Side-chain changes in a minibinder directed at an Aequorivita sorting domain protein

A lysine on a β-strand, flanked by exposed nonpolar side chains, was the most distinctive residue of the site examined on the secretion system C-terminal sorting domain-containing protein from Aequorivita. Every structure and binding outcome described here was computed rather than measured.

Target sequence, possibly a single domain of the protein: MADLAGVNDNALANFSLSPNPASGRVNINTTVAGEKHVVVYDVLGKQVINTTVAGNELNISSLKAGVYMVSVTQNKVSATKKLIVQ

Starting minibinder, 69 residues: SNLFKGFTDEDVVEMVEEMKKQGHSKKDIRRFLKNLKALVRKAIKEHPDEREKLEKIEKAIDKLLEELS

In silico complex, binder last:
């Protein structure tokens, strides 16, 4: 069971990234359809992507191979997953 | 908001393993872990209701730092 972050309406309870590892693009899978605010951090904590996606696809072609943290906010609920870029 | 919502102690281990595969030095990995620990400790202070989960992440970081020293 995913996090129950303070309310029964956890839009990000089943949030996942696929594929992982990824290159070029990654799908952001959430329970609730709609716009998502996405921030990607590198291992030094620098924001390397800060964007809003209307669908599920995030363009990661700008990212060098490495390890990242992807923070997604949807409907005031936030969650973070690791992303491995090849 | 809690930056570590949905993030686990296993994620830290996997991130370090991937950094090693990508050729990062022990110094790089130690820097990553120290930075991550600082963020986790801030999250514990700001989100005491999430403390138990966040402390699992901190313990994993500490174990990895000890292994690298």
């Amino acid at each position: 069971m995913a996090d129950l972050a303070g309310v029964n309406d956890n839009a990000l309870a089943n949030f996942s990234l696929s594929p992982n590892p990824a290159s070029g693009r990654v799908n952001i899978n959430t329970t609730v359809a709609g716009e998502k605010h996405v921030v990607v951090y590198d291992v030094l904590g620098k924001q390397v992507i800060n964007t809003t996606v209307a669908g599920n696809e995030l363009n990661i072609s700008s990212l060098k191979a490495g390890v990242y943290m992807v923070s997604v906010t949807q409907n005031k609920v936030s969650a973070t997953k690791k992303l491995i870029v090849q | 908001s809690n930056l570590f919502k949905g993030f686990t102690d296993e994620d830290v281990v996997e991130m370090v393993e991937e950094m090693k595969k990508q050729g990062h030095s022990k110094k790089d990995i130690r820097r990553f872990l120290k930075n991550l620990k600082a963020l986790v400790r801030k999250a514990i202070k700001e989100h005491p209701d999430e403390r138990e989960k966040l402390e699992k992440i901190e313990k994993a970081i500490d174990k990895l730092l000890e292994e690298l020293s």

That lysine, target Lys82, formed salt bridges with Asp11 and Glu14 in the binder's first helix, which also covered target Gly66, Val67 and Ile84. The binder's N-terminal loop ran alongside target Ala79 and Thr80 and reached target Tyr41 and Met69, while its second helix met the target loop bearing Val43 and Leu44. Each mutant was made from, and compared with, the best design so far, called the baseline. Residues belong to the binder unless assigned to the target.

1. The change p.Glu14Trp replaced a first-helix glutamate that lay against target Lys82 and formed a salt bridge with it. Predicted affinity fell, and the starting design remained the baseline. The mutant could not be placed reliably on the target. Tryptophan carries no charge, so the missing ion pair was a plausible cause, as was the added bulk.

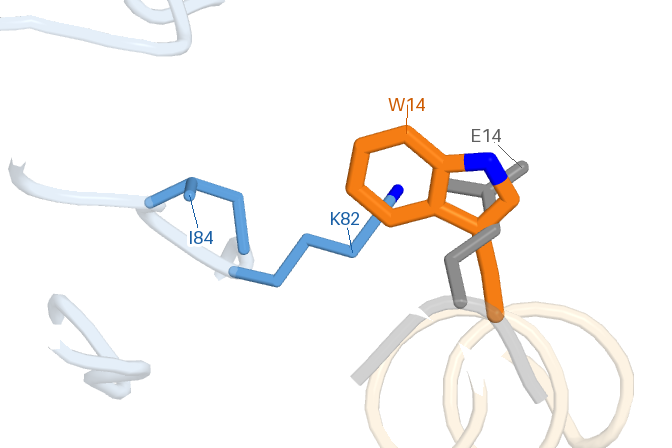
The p.Glu14Trp change, with the old side chain in gray, the new one in orange, and target Lys82 and Ile84 in blue. These views use one predicted model apiece and draw its polar contacts as dashes; the text follows the consensus of the predictions, so the two can differ.

2. In p.Phe7His + p.Gln22His, histidines replaced the loop phenylalanine resting on target Met69 and the first-helix glutamine covering target Gly66. The result was a large predicted loss, and neither change was kept. No dependable binding arrangement emerged. A more polar ring may have suited the target methionine poorly, although the two changes could not be separated.

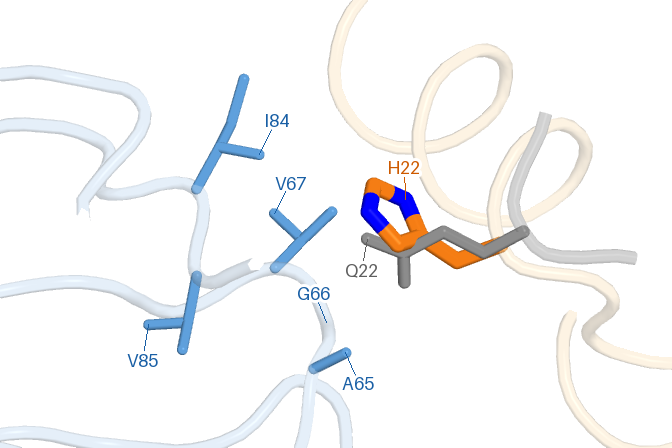
The p.Gln22His change beside target Ala65, Gly66 and Val67.

3. The mutant p.Gly6Arg + p.Phe32Trp altered a loop glycine that grazed target Thr80 and Lys81, and a second-helix phenylalanine set against target Val43. It was expected to be a much weaker binder and was set aside. Its position on the target was uncertain. Either reduced backbone freedom in the loop or crowding by the larger ring could have been responsible.

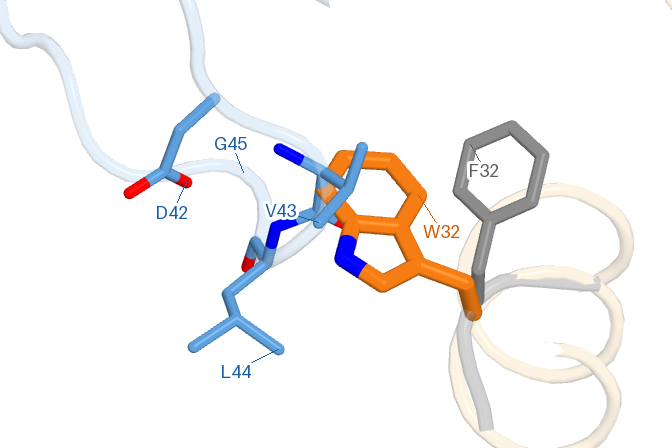
The p.Phe32Trp change, overlaid on the earlier design's pose, near target Val43 and Leu44.

4. With p.Gln22Met + p.Asp28Ile, the changes fell on the glutamine over target Gly66 and on a second-helix aspartate that had no consistent target contact. Predicted affinity rose, and both entered the baseline. Met22 reached target Val67 as well as Gly66, Ile28 brushed target Val43 and Leu44, and Met15 gained contact with target Met69. Nonpolar side chains probably matched this hydrophobic surface better, though neither change could be credited alone.

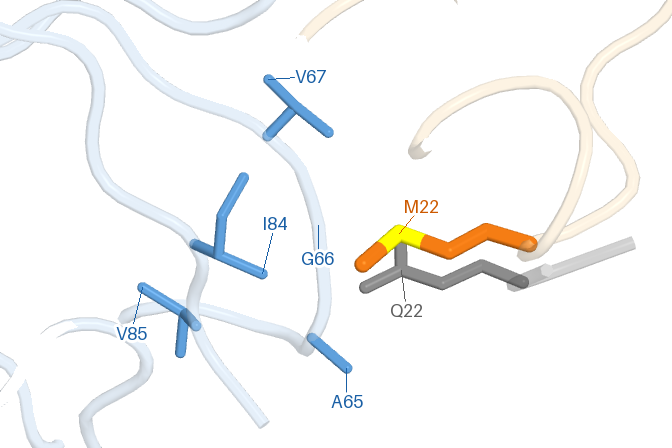
The p.Gln22Met change with target Gly66, Val67 and Ile84.

5. The change p.Phe4Leu removed a loop aromatic ring that had only marginal contact with target Met69. It was predicted to boost binding and was carried forward. Leu4 touched the same methionine just as lightly, so the contacts did not explain the gain.

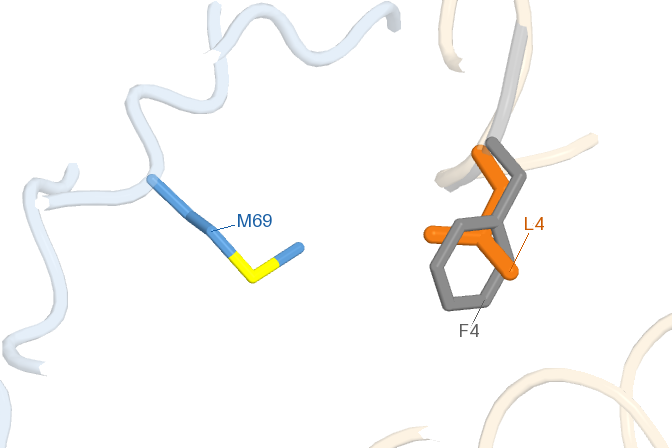
The p.Phe4Leu change next to target Met69.

6. In p.Met15Ile + p.Arg31Lys, the original first-helix methionine spanned target Val67, Met69 and Lys82, and the second-helix arginine leaned on target Leu44. The pair gave a predicted loss and was dropped. Ile15 no longer reached target Met69, and Lys31 made no lasting contact. Glu18 gained contact with target Val67, but Met19 lost it, and Leu36 parted from target Met69. Both replacements may have been too short to preserve the fit.

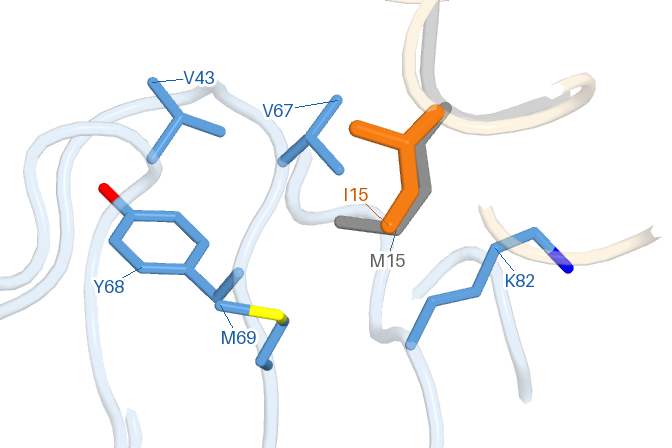
The p.Met15Ile change among target Val67, Met69 and Lys82.

7. The mutant p.Met15Glu + p.His47Asn changed the same methionine over target Val67, Met69 and Lys82, along with a loop histidine lacking any regular target contact. Predicted affinity fell steeply, leaving the baseline as it was. The complex could not be modelled with confidence. Burying a carboxylate against nonpolar residues seemed the likelier cause, despite the nearby target lysine.

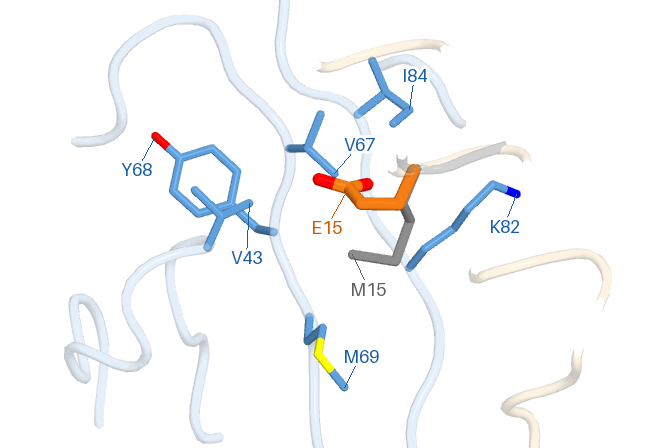
The p.Met15Glu change, superimposed on the earlier design's pose, with target Val67, Met69 and Lys82.

8. The changes p.Ser1Ile + p.Lys5Gly lay in the N-terminal loop. Ser1 had hydrogen-bonded to the backbone of target Ser78, while Lys5 lay against target Ala79 and paired backbone to backbone with target Thr80. Together they were predicted to diminish binding greatly and were not retained. Ile1 only skimmed target Thr73, Lys76 and Ser78, and Gly5 kept its backbone bond but left target Ala79. These losses apparently outweighed a new contact between Phe7 and target Thr80.

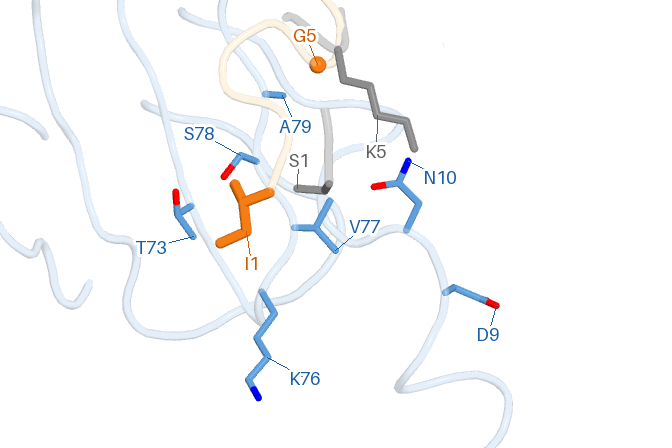
The p.Ser1Ile + p.Lys5Gly changes along target Lys76, Ser78 and Ala79.

9. In p.Met15Glu + p.Phe32Tyr, polar groups were introduced where methionine had covered target Val67, Met69 and Lys82 and phenylalanine had met target Val43. A large predicted loss followed, and the baseline stood. No trustworthy pose was obtained. The resemblance to mutant 7 pointed to Glu15, but the tyrosine hydroxyl may have added a cost of its own.

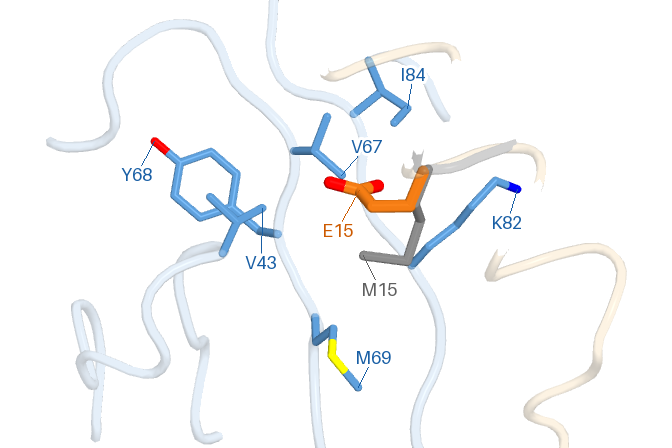
The p.Met15Glu change, laid onto the earlier design's pose, near target Val43, Val67, Met69 and Lys82.

10. The mutant p.Leu3Pro + p.Lys5Ala changed two loop residues whose backbones hydrogen-bonded to target Thr80, with Lys5 also touching target Ala79. It was expected to be a stronger binder and became the baseline. Pro3 and Ala5 preserved those interactions, and Phe7 now lay against target Thr80 and formed a backbone-to-backbone hydrogen bond with it. A rigid proline and a compact alanine may together have settled the loop along the target strand.

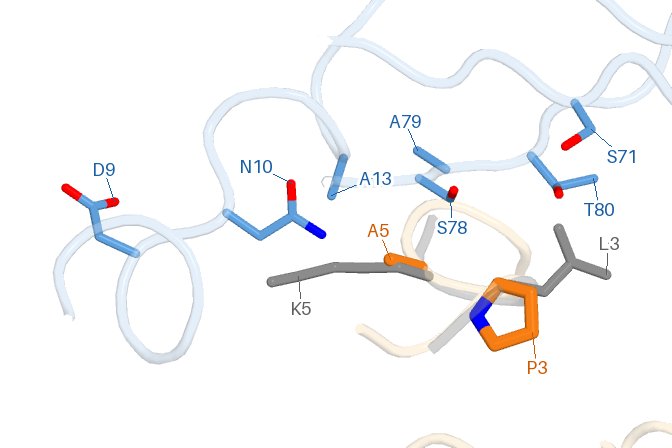
The p.Leu3Pro + p.Lys5Ala changes beside target Ser78, Ala79 and Thr80.

11. The pair p.Ala5Met + p.Glu14Asp lengthened the side chain facing target Ala79 and shortened the acid paired with target Lys82. Predicted affinity fell sharply, and both were discarded. Met5 kept the alanine's contacts and added target Leu12, while Asp14 retained the salt bridge. The contacts therefore offered no clear explanation.

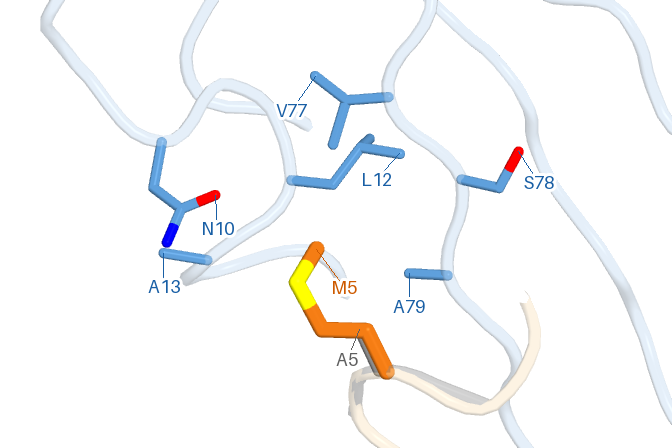
The p.Ala5Met change near target Leu12, Ala13 and Ala79.

12. In p.Asn2Gly + p.Met15Leu, the loop asparagine had lightly touched target Ser78, and the methionine had bridged target Val67, Met69 and Lys82. The mutant was expected to be a far weaker binder and was not adopted. Gly2 kept the light contact, but Leu15 missed target Met69. Ala5 and Asp11 lost their packing against target Ala79 and Lys82, respectively, and Phe7 lost its backbone bond. As with isoleucine, a branched residue at position 15 may have lacked reach, although glycine could also have loosened the loop.

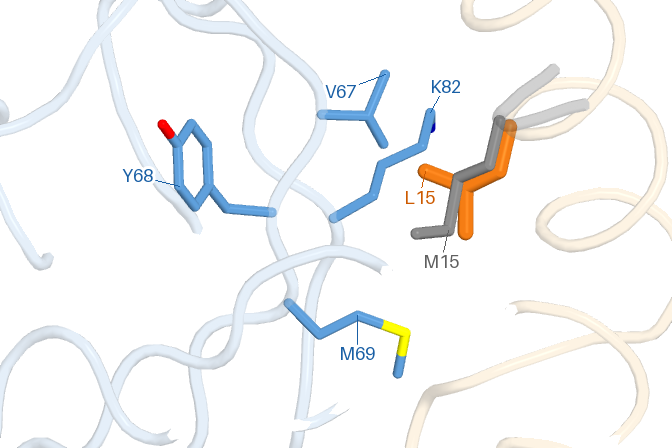
The p.Met15Leu change facing target Val67, Met69 and Lys82.

13. The change p.Ser1Glu replaced the terminal serine that hydrogen-bonded to the backbone of target Ser78. It produced a large predicted loss, so serine stayed. Glu1 made only glancing contact with target Lys76 and Ser78, and the backbone bond between Phe7 and target Thr80 disappeared. Consistent with mutant 8, the serine's hydrogen bond appeared to anchor the end of the loop.

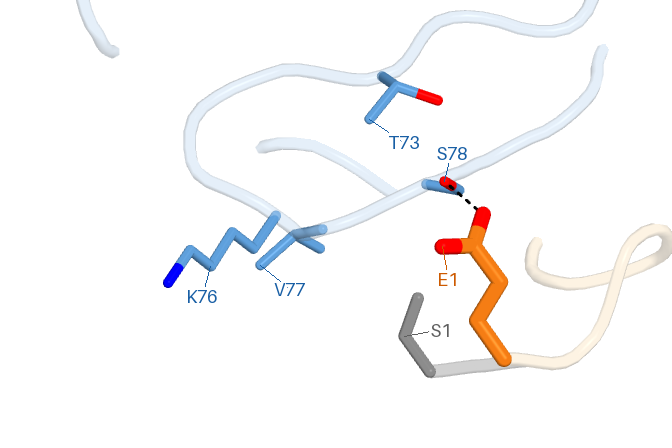
The p.Ser1Glu change with target Thr73, Lys76 and Ser78.

14. With p.Ala5Gly, the methyl group touching target Ala79 was removed from a residue backbone-paired with target Thr80. This was predicted to diminish binding, and alanine was retained. Gly5 kept its own backbone bond, but the contact with target Ala79 and the backbone bond of Phe7 were lost. The methyl probably supplied both packing and conformational restraint.

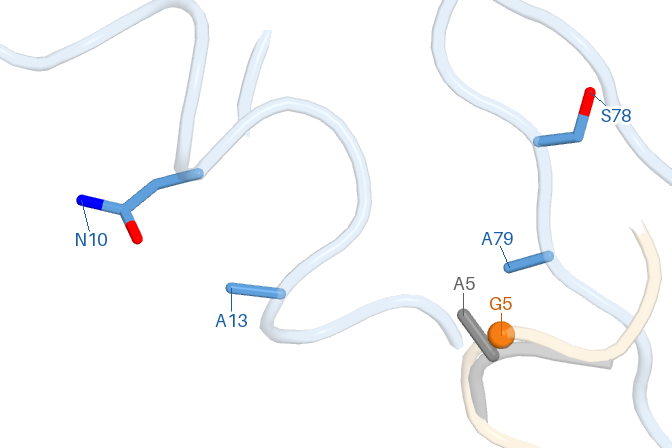
The p.Ala5Gly change near target Asn10, Ala13 and Ala79.

15. The mutant p.Phe7Tyr + p.Leu36Ile changed a loop residue and a second-helix residue that both contacted target Met69, with Phe7 also touching and hydrogen-bonding to target Thr80. Predicted affinity fell markedly, and the baseline was unchanged. Both new side chains kept their packing partners, but Tyr7 lacked the backbone bond and Asp11 no longer rested against target Lys82. The added hydroxyl may have displaced the loop, though an effect of Ile36 was not excluded.

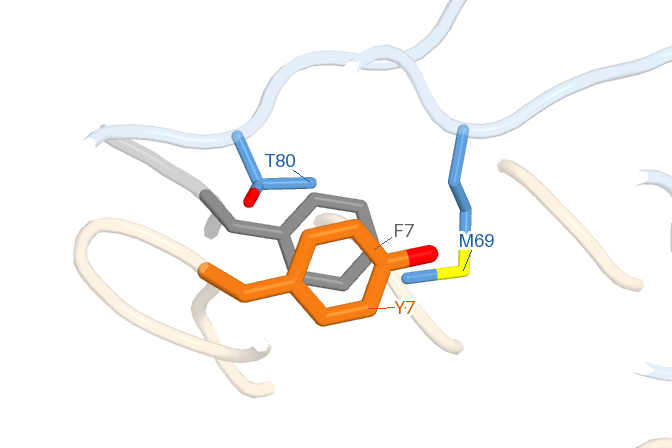
The p.Phe7Tyr change against target Met69 and Thr80.

16. In p.Ala5Leu + p.Glu18Lys, the alanine beside target Ala79 was enlarged, and the first-helix glutamate on target Ile84 had its charge reversed. The predicted loss was large, and neither change was carried forward. Leu5 held the alanine's contacts, and Lys18 touched target Val67 and Ile84, while Met22 lost target Val67. Bulk in the loop or a positive charge near target Lys82 might have been unfavorable, but the contacts changed too little to tell.

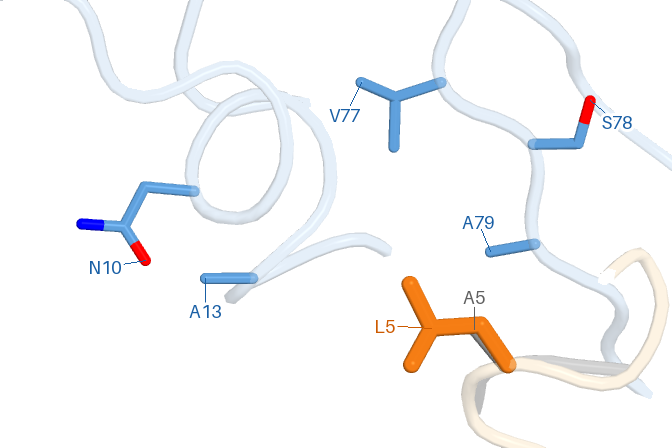
The p.Ala5Leu change among target Asn10, Ala13 and Ala79.

17. The changes p.Ala5Leu + p.Phe7Tyr enlarged both loop residues that were backbone-paired with target Thr80, one facing target Ala79 and the other target Met69. They were predicted to diminish binding severely and were set aside. Leu5 kept its contacts, but Tyr7 retained only target Met69. Ser1 lost its hydrogen bond, and Asp11 and Met19 lost packing against target Lys82 and Val67, respectively. The overlap with mutant 15 suggested that tyrosine disturbed the seating of the loop.

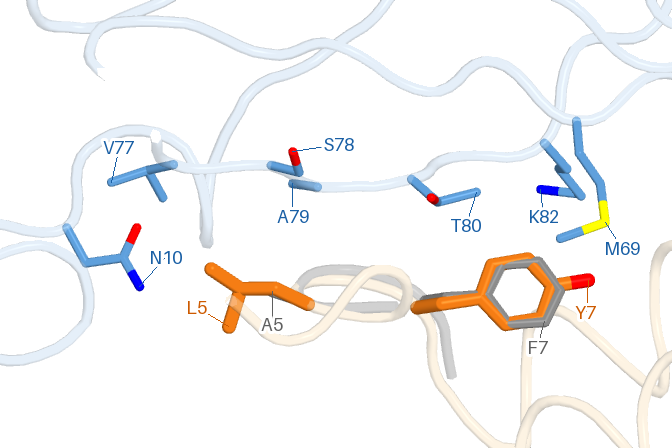
The p.Ala5Leu + p.Phe7Tyr changes with target Met69, Ala79 and Thr80.

18. The change p.Phe32Gln put an amide in place of the second-helix ring lying on target Val43. The mutant was expected to be a much weaker binder, so phenylalanine remained. Gln32 still touched target Val43, but the binder shifted. Pro3, Met22 and Asn35 gained target Tyr41, Ile84 and Leu44, respectively, while Ser1 and Gly6 lost hydrogen bonds to target Ser78 and Lys81, and Ala5 left target Ala79. The phenyl ring probably helped to orient the whole binder.

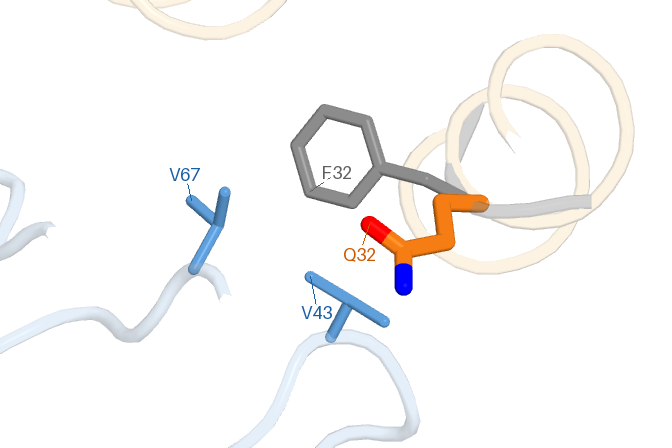
The p.Phe32Gln change near target Val43 and Val67, with the old binder overlaid on the new pose.

19. In p.Phe7Asn, a small polar residue replaced the phenylalanine that contacted target Met69 and Thr80 and paired with the latter's backbone. Predicted affinity fell a long way, and the baseline was kept. No reliable placement on the target was found. Together with the histidine and tyrosine mutants, this suggested that the position favored a wholly nonpolar ring.

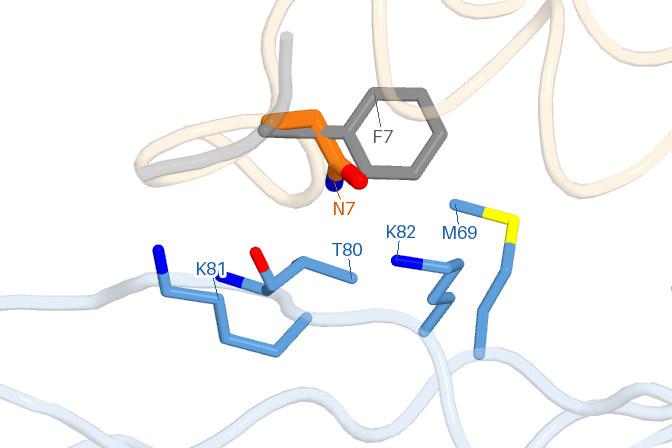
The p.Phe7Asn change beside target Met69, Thr80, Lys81 and Lys82.

The best design overall was mutant 10, which carried p.Leu3Pro + p.Phe4Leu + p.Lys5Ala + p.Gln22Met + p.Asp28Ile relative to the start. It was expected to be a far stronger binder than the starting design, and its interface was predicted with confidence.

Final sequence: SNPLAGFTDEDVVEMVEEMKKMGHSKKIIRRFLKNLKALVRKAIKEHPDEREKLEKIEKAIDKLLEELS

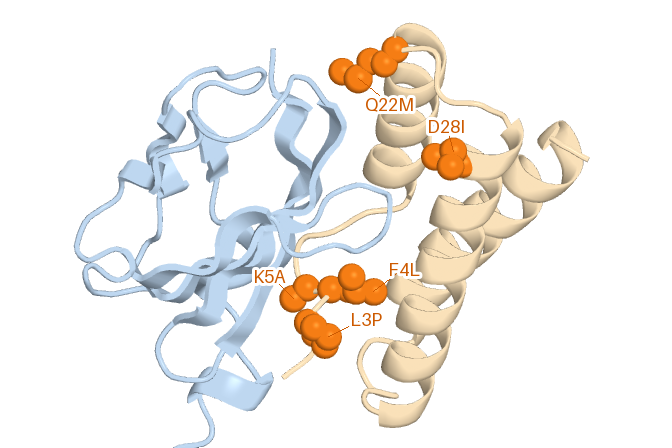
The whole final complex, with the target in pale blue, the binder in pale orange, and side chains differing from the start as orange spheres.

The predictions favored a binder whose N-terminal loop followed the target strand from Ser78 to Lys81, held by the side chain of Ser1 and the backbones of Pro3, Ala5, Gly6 and Phe7. Serine at position 1 and phenylalanine at position 7 were each supported by a single-change mutant, as was the unexplained preference for leucine over phenylalanine at position 4. At position 5, alanine did better than glycine, while methionine and leucine appeared only in double mutants with large predicted losses.

Over the target's hydrophobic patch, the predictions favored nonpolar side chains. Met15 spanned target Val67, Met69 and Lys82, Met19 met target Val43 and Val67, and Met22 covered target Gly66 and Val67. From the second helix, Ile28, Phe32 and Leu36 contacted target Leu44, Val43 and Met69, respectively. Acidic residues bordered this patch, with Asp11 and Glu14 pairing with target Lys82 and Glu18 lying against target Ile84.

On the same computed evidence, the changes to avoid were polar groups at positions 7 and 32, removal of the Ser1 hydrogen bond, glycine at position 5, and a bulky neutral residue in place of Glu14. Branched or acidic replacements for Met15 also consistently accompanied predicted losses, although each was tested alongside another change.